Mutating a nanobody against a Devosia DUF6894 protein

The target was a DUF6894 domain-containing protein from Devosia, possibly just one domain of it: MPRYFFHVRDGQYLPDLSGTLCESDEQARAQAISAASEMIVQLGARFFDLRGWQMRVEEEGGRPLFTLYFSGLIVAAE

The starting nanobody, numbered sequentially along its chain like the target: QVQLVESGGGLVQAGGTLKLSCAASGSISRFNLLAWYRQAPGKQRELVASITSGDSTYYADSVKGRFTISKDNAENTLYLRMNSLKPEDTAVYYCKALRLRGPRLYAYWGQGTQVTVSS

A model of the two together, with the target as the first chain:
Amino acid sequence: MPRYFFHVRDGQYLPDLSGTLCESDEQARAQAISAASEMIVQLGARFFDLRGWQMRVEEEGGRPLFTLYFSGLIVAAE
Amino acid sequence: QVQLVESGGGLVQAGGTLKLSCAASGSISRFNLLAWYRQAPGKQRELVASITSGDSTYYADSVKGRFTISKDNAENTLYLRMNSLKPEDTAVYYCKALRLRGPRLYAYWGQGTQVTVSS
Repeated sequence: MPRYFFHVRDGQYLPDLSGTLCESDEQARAQAISAASEMIVQLGARFFDLRGWQMRVEEEGGRPLFTLYFSGLIVAAE
Repeated sequence: QVQLVESGGGLVQAGGTLKLSCAASGSISRFNLLAWYRQAPGKQRELVASITSGDSTYYADSVKGRFTISKDNAENTLYLRMNSLKPEDTAVYYCKALRLRGPRLYAYWGQGTQVTVSS
């Protein structure tokens, strides 16, 4: 199974040094979405104070797959 | 497995100050979120304060202005400074750490330290 690396930036860079075996690019993508969603839930309202949250995923050997970007915009009410 | 050990709890009179420490067995600079929770007898565990890896902080409304969360990456320690303590702050205080390792989120909890505020 290919190994994938899930690097995070949430105001600080947190590289994935170990990597994770996934059956496919599709599985890596699904796991990334699940992990990101759970992390955003744990951040709660603090999510809007961040200057974006991202996860960059690449295969072992450096092949890039995708980057997830999450950010929130608070719209002022009159 | 990361171990978290709280200390600094005790008995204090209302209006007093305590500083809680949570020592980690490994580097805390890799944790995405560090937090203090508390649980009073017969109540559910509640979030008190949290701090992100980038030093963004959160406080529950009940403790805003009285409590300060901080961390020291060099000492691998999370702190909670509690000022103007009230009897309602009496609880077991727990340290929590969240680390995203690849596509998995891990949560670690300490065993807790008792804080008792007398009137």

Every structure here was computed, and every verdict on binding came from a prediction about the interface, not a measurement.

The first trial made Y58D in the starting nanobody, which served as the template, the best design so far. Y58, in CDR2, lay against R46 on a target helix. The mutant was a much poorer predicted binder, and the model could not place it reliably on the target. Aspartate suits arginine in charge, but this template may have depended on the broad surface of the ring.

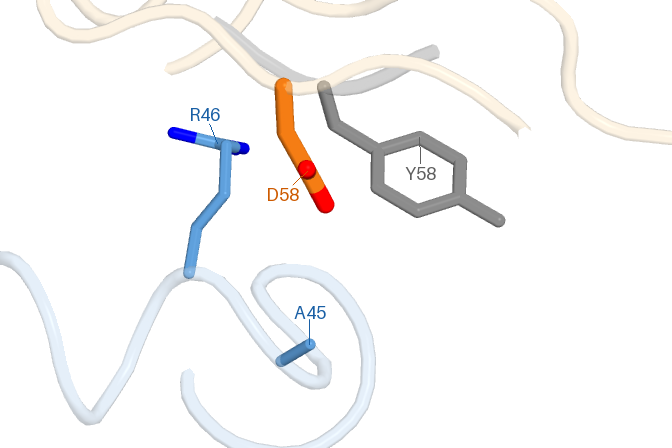
Y58D near target A45 and R46, with the old side chain in gray, the new one in orange and the target's residues in blue. These views use one predicted model apiece and draw its polar contacts as dashes; the text follows the consensus of the predictions, so the two can differ.

R30S changed a CDR1 arginine that rested on target P15 and hydrogen bonded to its backbone. The mutation was expected to reduce affinity. Serine only grazed target L14, and a new bond from the nanobody's K96 to target Q42 did not make up the difference. Serine was probably too short to reach the backbone of that loop.

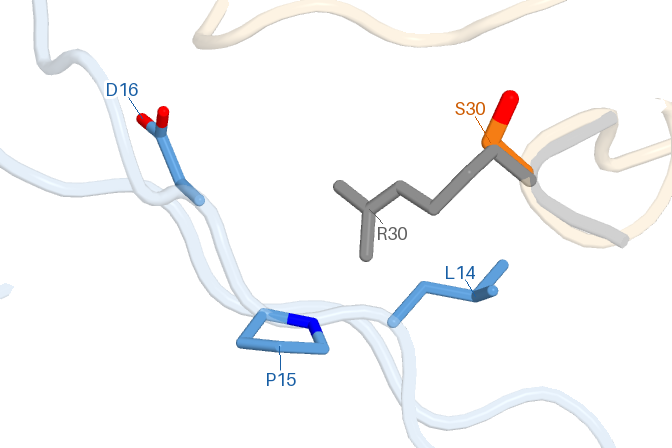
R30S beside target L14, P15 and D16.

Next came S53G/L98W. In CDR2, S53 had a hydrogen bond to target D10, while in CDR3, L98 leaned on target Q42. The double mutant was a better predicted binder and became the template. G53 merely brushed target Q12, but W98 both lay against Q42 and hydrogen bonded to it. The nanobody's L33 also met target L43, and its L100 reached target M55. Tryptophan offers a wide face and a hydrogen bond donor, a plausible match for glutamine, though the gain could not be assigned to either mutation alone.

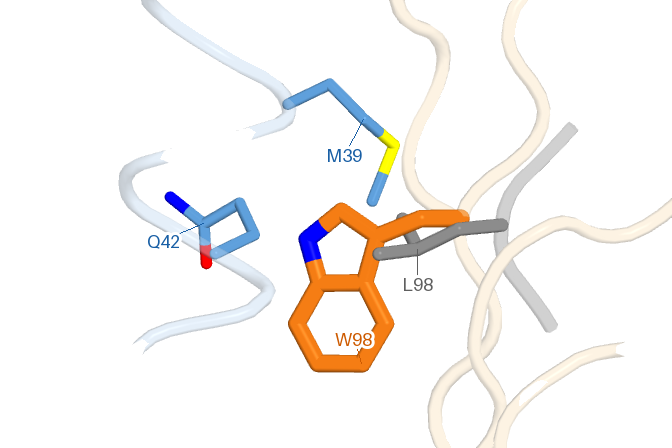
L98W with target M39 and Q42.

S56H replaced a CDR2 serine that touched target D49 and hydrogen bonded to it. Predicted binding hardly moved, so the template stayed. Histidine kept the contact without the bond, and the nanobody's L100 lost touch with target M55. The larger ring may have compensated for those losses.

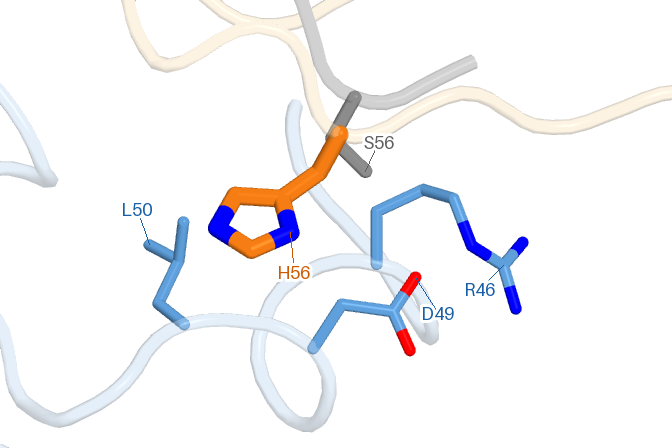
S56H among target R46, D49 and L50.

T52L altered a CDR2 threonine that only skimmed target L43 and R46. By the model, this nanobody was more likely to bind, and it took over as the template. The leucine settled against target L50. In CDR1, the backbone of F31 gained a hydrogen bond to target Q12, while L33 gave up a contact with target Q42. A longer, nonpolar side chain apparently reached a greasy patch that threonine had left unused.

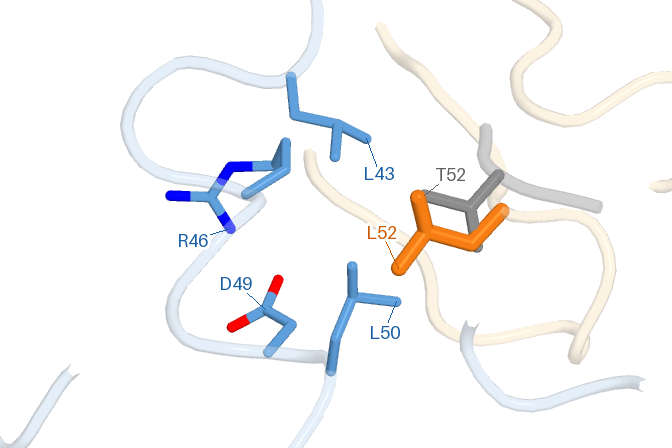
T52L surrounded by target L43, R46, D49 and L50.

The following trial combined L33I/L100F. L33, in CDR1, was then making light contact with target M39, Q42 and L43, and L100, in CDR3, sat against target A35 and W53. The pair was expected to reduce affinity sharply, and no dependable complex emerged. Both positions stayed hydrophobic, which pointed to shape as the problem. Isoleucine branches closer to the backbone and phenylalanine is larger and stiffer, so either could have spoiled the fit.

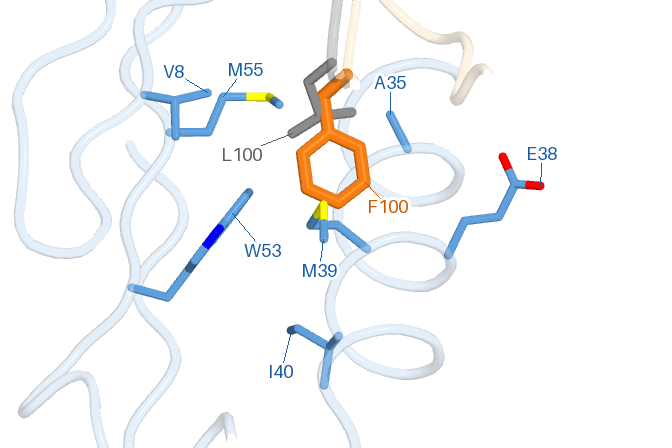
L100F, laid onto the earlier design's pose, with target V8, A35, E38, M39, I40, W53 and M55.

G53Q put a side chain on the CDR2 glycine, which lay just within reach of target Q12. The result was far less likely to bind, by the model. Glutamine touched target Q12 and L14 only faintly. The nanobody's S50 gained a hydrogen bond to target R46, but CDR1 suffered: R30 left target L14, F31 lost its backbone bond to Q12, and N32 lost a bond to D10. The added bulk seemed to disturb the way CDR1 sat on the target's loop.

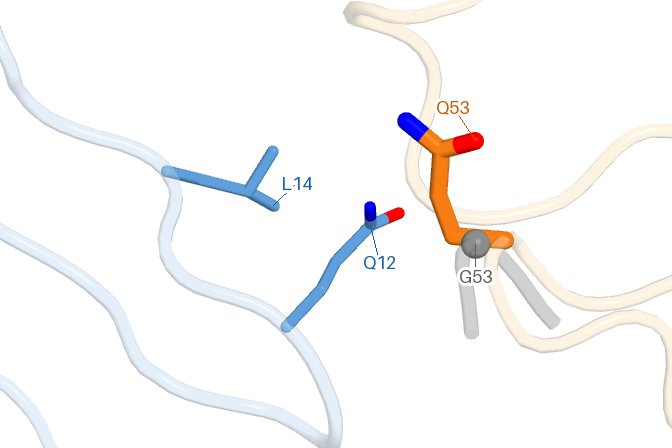
G53Q next to target Q12 and L14.

Y58D was then tried in the current template, where the tyrosine still rested against target R46. It gave a better predicted binder and was carried forward. Aspartate stayed in contact with R46, which now also formed hydrogen bonds with the nanobody's S50 and with both the side chain and backbone of S56. A small, negative residue probably let the arginine settle among these polar groups. The same mutation had been very damaging in the first trial, so its value depended on context. T52L, S53G and L98W may have secured the interface enough to make the ring dispensable.

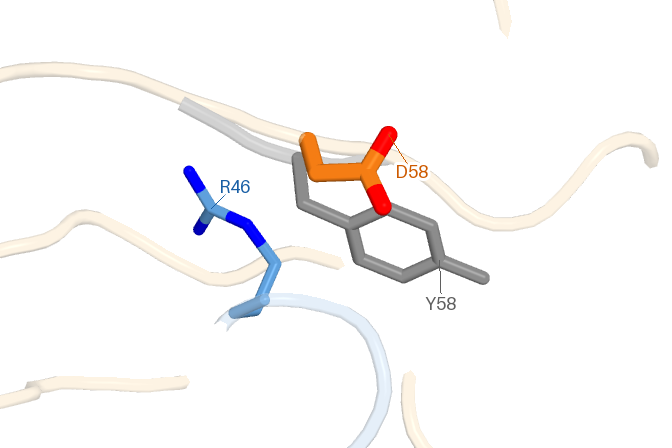
Y58D against target R46.

I51P changed a CDR2 isoleucine with only a glancing contact to target R46. It was expected to reduce affinity greatly, and the model found no convincing placement. So slight a contact did not explain the loss. Proline restricts the backbone and removes its amide hydrogen, which may have distorted the stretch carrying S50 and L52.

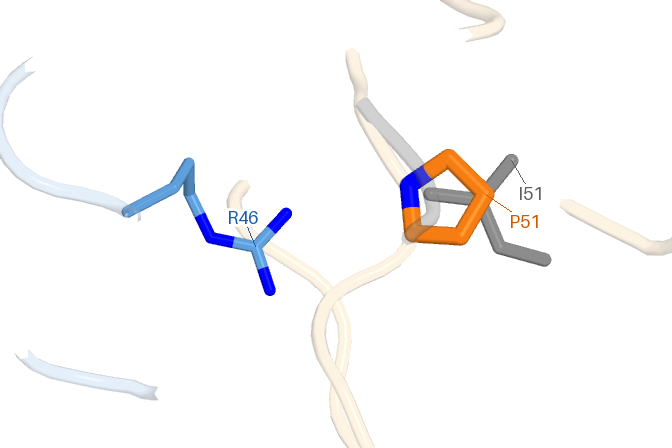
I51P, laid onto the earlier design's pose, near target R46.

R30Y/N32L changed two CDR1 residues together. R30 lay along target L14 and bonded to the backbone of P15, while N32 bonded to target D10 and touched M39. This was a far poorer predicted binder, with no trustworthy position on the target. Leucine's side chain cannot hydrogen bond, and tyrosine lacks arginine's flexibility and charge. Both polar links may have gone, though their separate costs remained unknown.

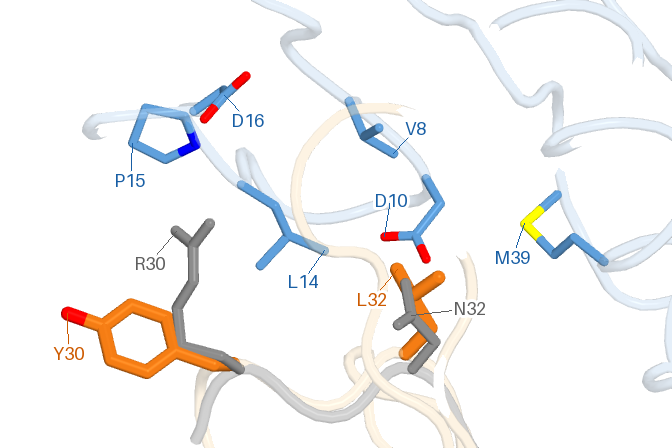
R30Y and N32L with target V8, D10, L14, P15, D16 and M39.

T57V swapped a CDR2 threonine, at the fringe of target R46, for a residue of similar shape. The mutant was about as likely to bind as the template, by the model, and was not kept. Valine made the same faint contact, suggesting that the hydroxyl had contributed little.

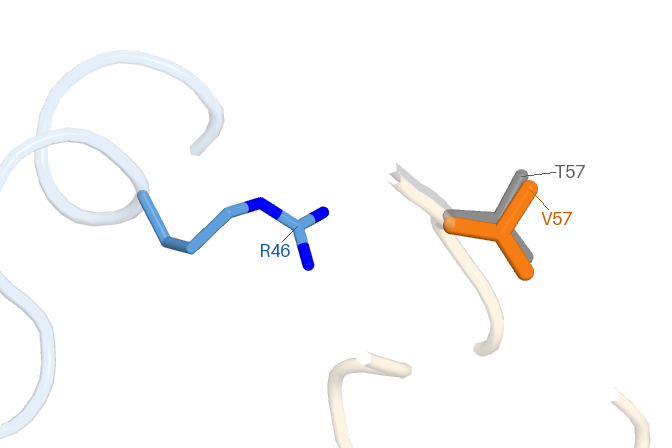
T57V near target R46.

L33F enlarged the CDR1 leucine, which by now sat against target L43. The model made this nanobody much less likely to bind. Despite its size, phenylalanine scarcely touched L43. The nanobody's W98 picked up target M39 and L43 but lost its hydrogen bond to Q42, which bonded to the nanobody's K96 instead, and N32 came away from M39. The ring seemed to rearrange its neighbors, and the new contacts were evidently a poor trade.

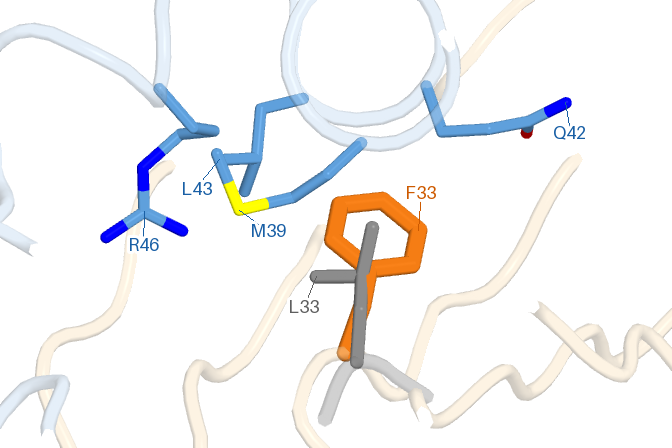
L33F facing target M39, Q42, L43 and R46.

G53A added just a methyl group to the CDR2 glycine at the edge of target Q12. It was a much poorer predicted binder. Alanine brushed target D10, Q12 and L14, and the nanobody's R30 lost its contact with L14, as it had with G53Q. That small shift hardly accounted for so large a drop. With both replacements faring badly, this template probably needed either the room or the backbone freedom of glycine.

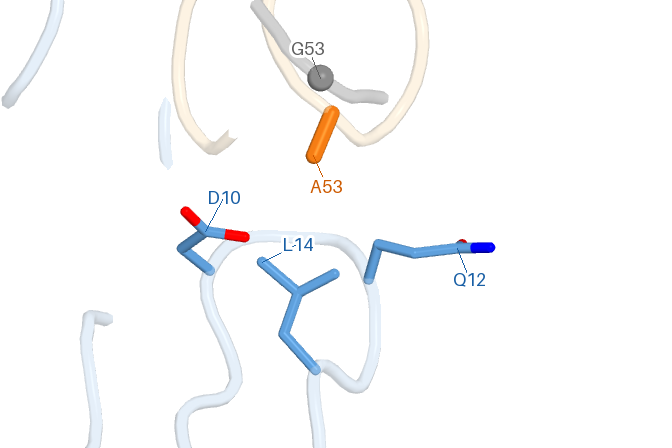
G53A beside target D10, Q12 and L14.

S56Y/G102R introduced two large residues. S56, in CDR2, bonded to target R46 through its side chain and backbone, and G102, in CDR3, lay lightly against target F6, D16, T20 and M55. Expected affinity fell steeply, and the model could not settle on a complex. Tyrosine may have disrupted the bonds around R46, or arginine may have found no room where CDR3 ran close to the target. Histidine had been tolerated at nanobody position 56, but that was before Y58D.

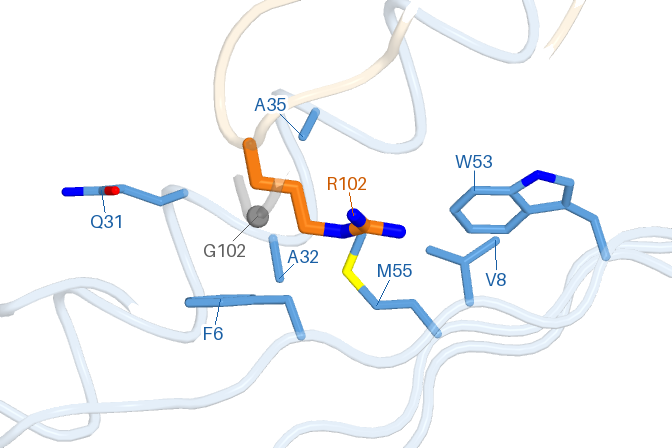
G102R, laid onto the earlier design's pose, with target F6, V8, Q31, A32, A35, W53 and M55.

I51L returned to the CDR2 isoleucine that just reached target R46. The nanobody was neither a better nor a poorer predicted binder, and the template was retained. Leucine kept the slight contact, while target L43 traded the nanobody's L33 for its L52. Alongside the proline result, this suggested that backbone shape mattered more here than the exact hydrophobic side chain.

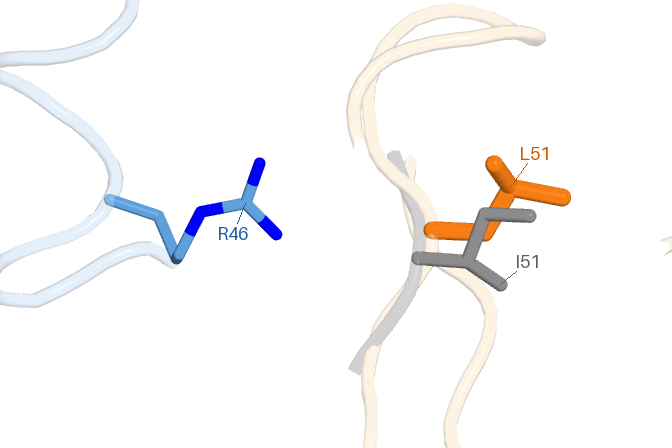
I51L near target R46.

L33T/D58Y changed the CDR1 leucine touching target L43 and restored the CDR2 tyrosine in place of the aspartate touching R46. By the model, the combination was far less likely to bind, and its placement was unreliable. Tyrosine had been workable before Y58D, though less favorable, so reverting it seemed unlikely to be the whole explanation. Threonine, shorter and more polar than leucine, may also have fitted poorly beside L43.

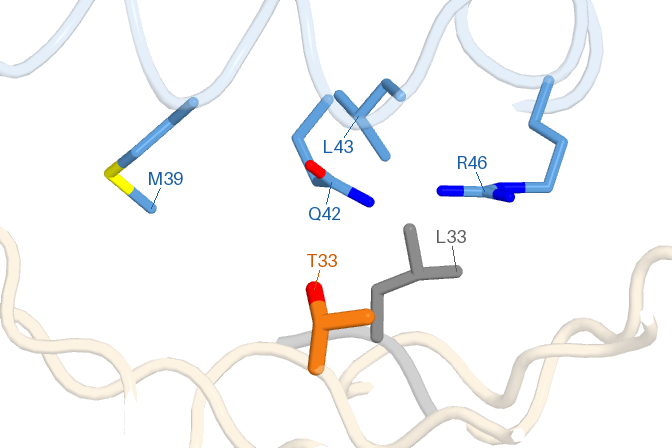
L33T with target M39, Q42, L43 and R46.

L100Y/P103I acted on CDR3, where L100 nestled among target A35, W53 and M55, and P103 sat against target F6, T20 and Q31. These mutations were expected to reduce affinity severely, and no credible complex was found. Tyrosine may have been too large for leucine's place, and losing proline may have loosened the loop. Both trials with a ring at nanobody position 100 went badly, but neither tested it alone.

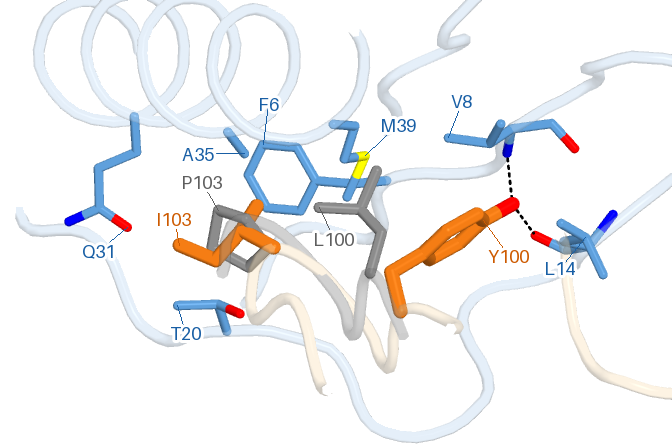
L100Y and P103I with target F6, V8, L14, T20, Q31, A35 and M39.

In N32A/D58N, the CDR1 asparagine had been bonded to target D10 and in contact with M39, and the CDR2 aspartate had been against R46. The outcome was a much poorer predicted binder that the model could not position with confidence. Alanine cannot make the side-chain bond to D10, and asparagine removes the negative charge beside R46. Either loss, or both, could have been responsible.

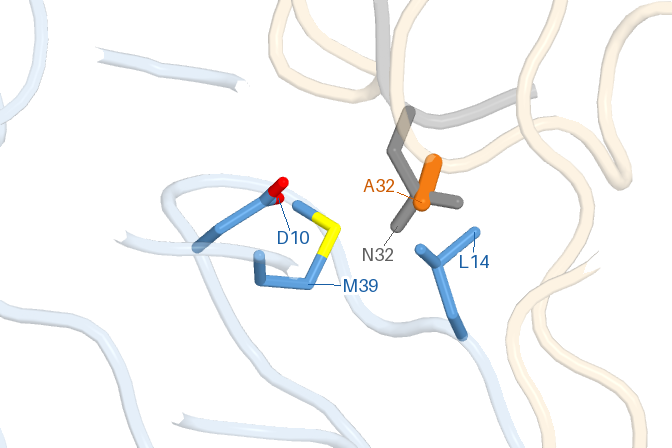
N32A near target D10, L14 and M39.

F31G removed a CDR1 phenylalanine that had only marginal contact with target Q12. The model judged it far less likely to bind and gave it no reliable placement. The lost contact was too small to explain this. The ring may have braced CDR1 from within, and a flexible glycine could have unsettled R30 and N32 on either side.

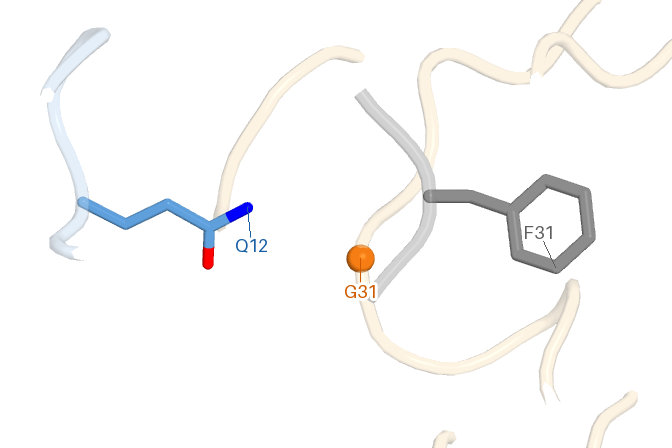
F31G, laid onto the earlier design's pose, near target Q12.

The best design overall carried T52L/S53G/Y58D/L98W. It was a far better predicted binder than the starting nanobody, with a confidently modelled interface.

Its sequence was: QVQLVESGGGLVQAGGTLKLSCAASGSISRFNLLAWYRQAPGKQRELVASILGGDSTDYADSVKGRFTISKDNAENTLYLRMNSLKPEDTAVYYCKAWRLRGPRLYAYWGQGTQVTVSS

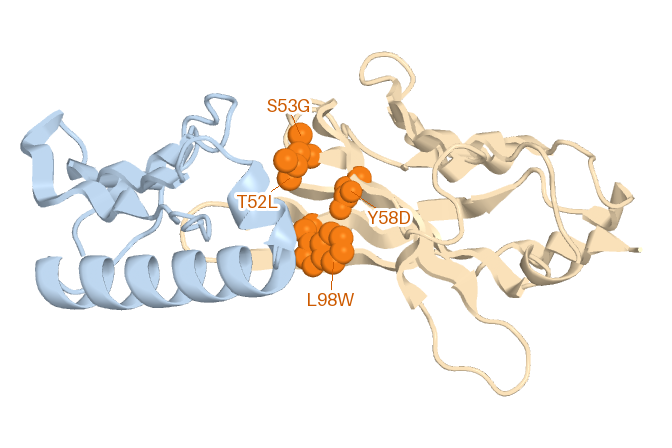
The whole final complex, with the target in pale blue, the nanobody in pale orange and the side chains that differ from the start as orange spheres.

Against the target's loop, the predictions favored polar CDR1 residues with the right reach: R30 to lie along L14 and bond to the backbone of P15, and N32 to bond to D10 and touch M39. Around target R46, they favored small polar side chains in CDR2, namely S50, S56 and D58, along with the hydrophobic L52, which in the final model also lay against that arginine. The aspartate helped only once the other three mutations were in place.

Elsewhere, the predictions favored closely fitting, mostly nonpolar residues. The nanobody's L33 met target L43, and W98 covered and bonded to target Q42. Further along CDR3, L100 sat among target A35, W53 and M55, P103 against F6, T20 and Q31, and L105, never mutated, against E38 and M39.

The changes to avoid in the final nanobody, by these predictions, were added bulk at G53, a ring at L33, a short side chain at R30, proline at I51 and glycine at F31. Rings at L100, arginine at G102 and replacements for N32 or P103 also looked risky, though they were tested only in pairs. Conservative swaps at I51 and T57 made little difference. Several of the most sensitive positions hardly touched the target, so the predictions favored preserving the shape of the loops as well as their contacts.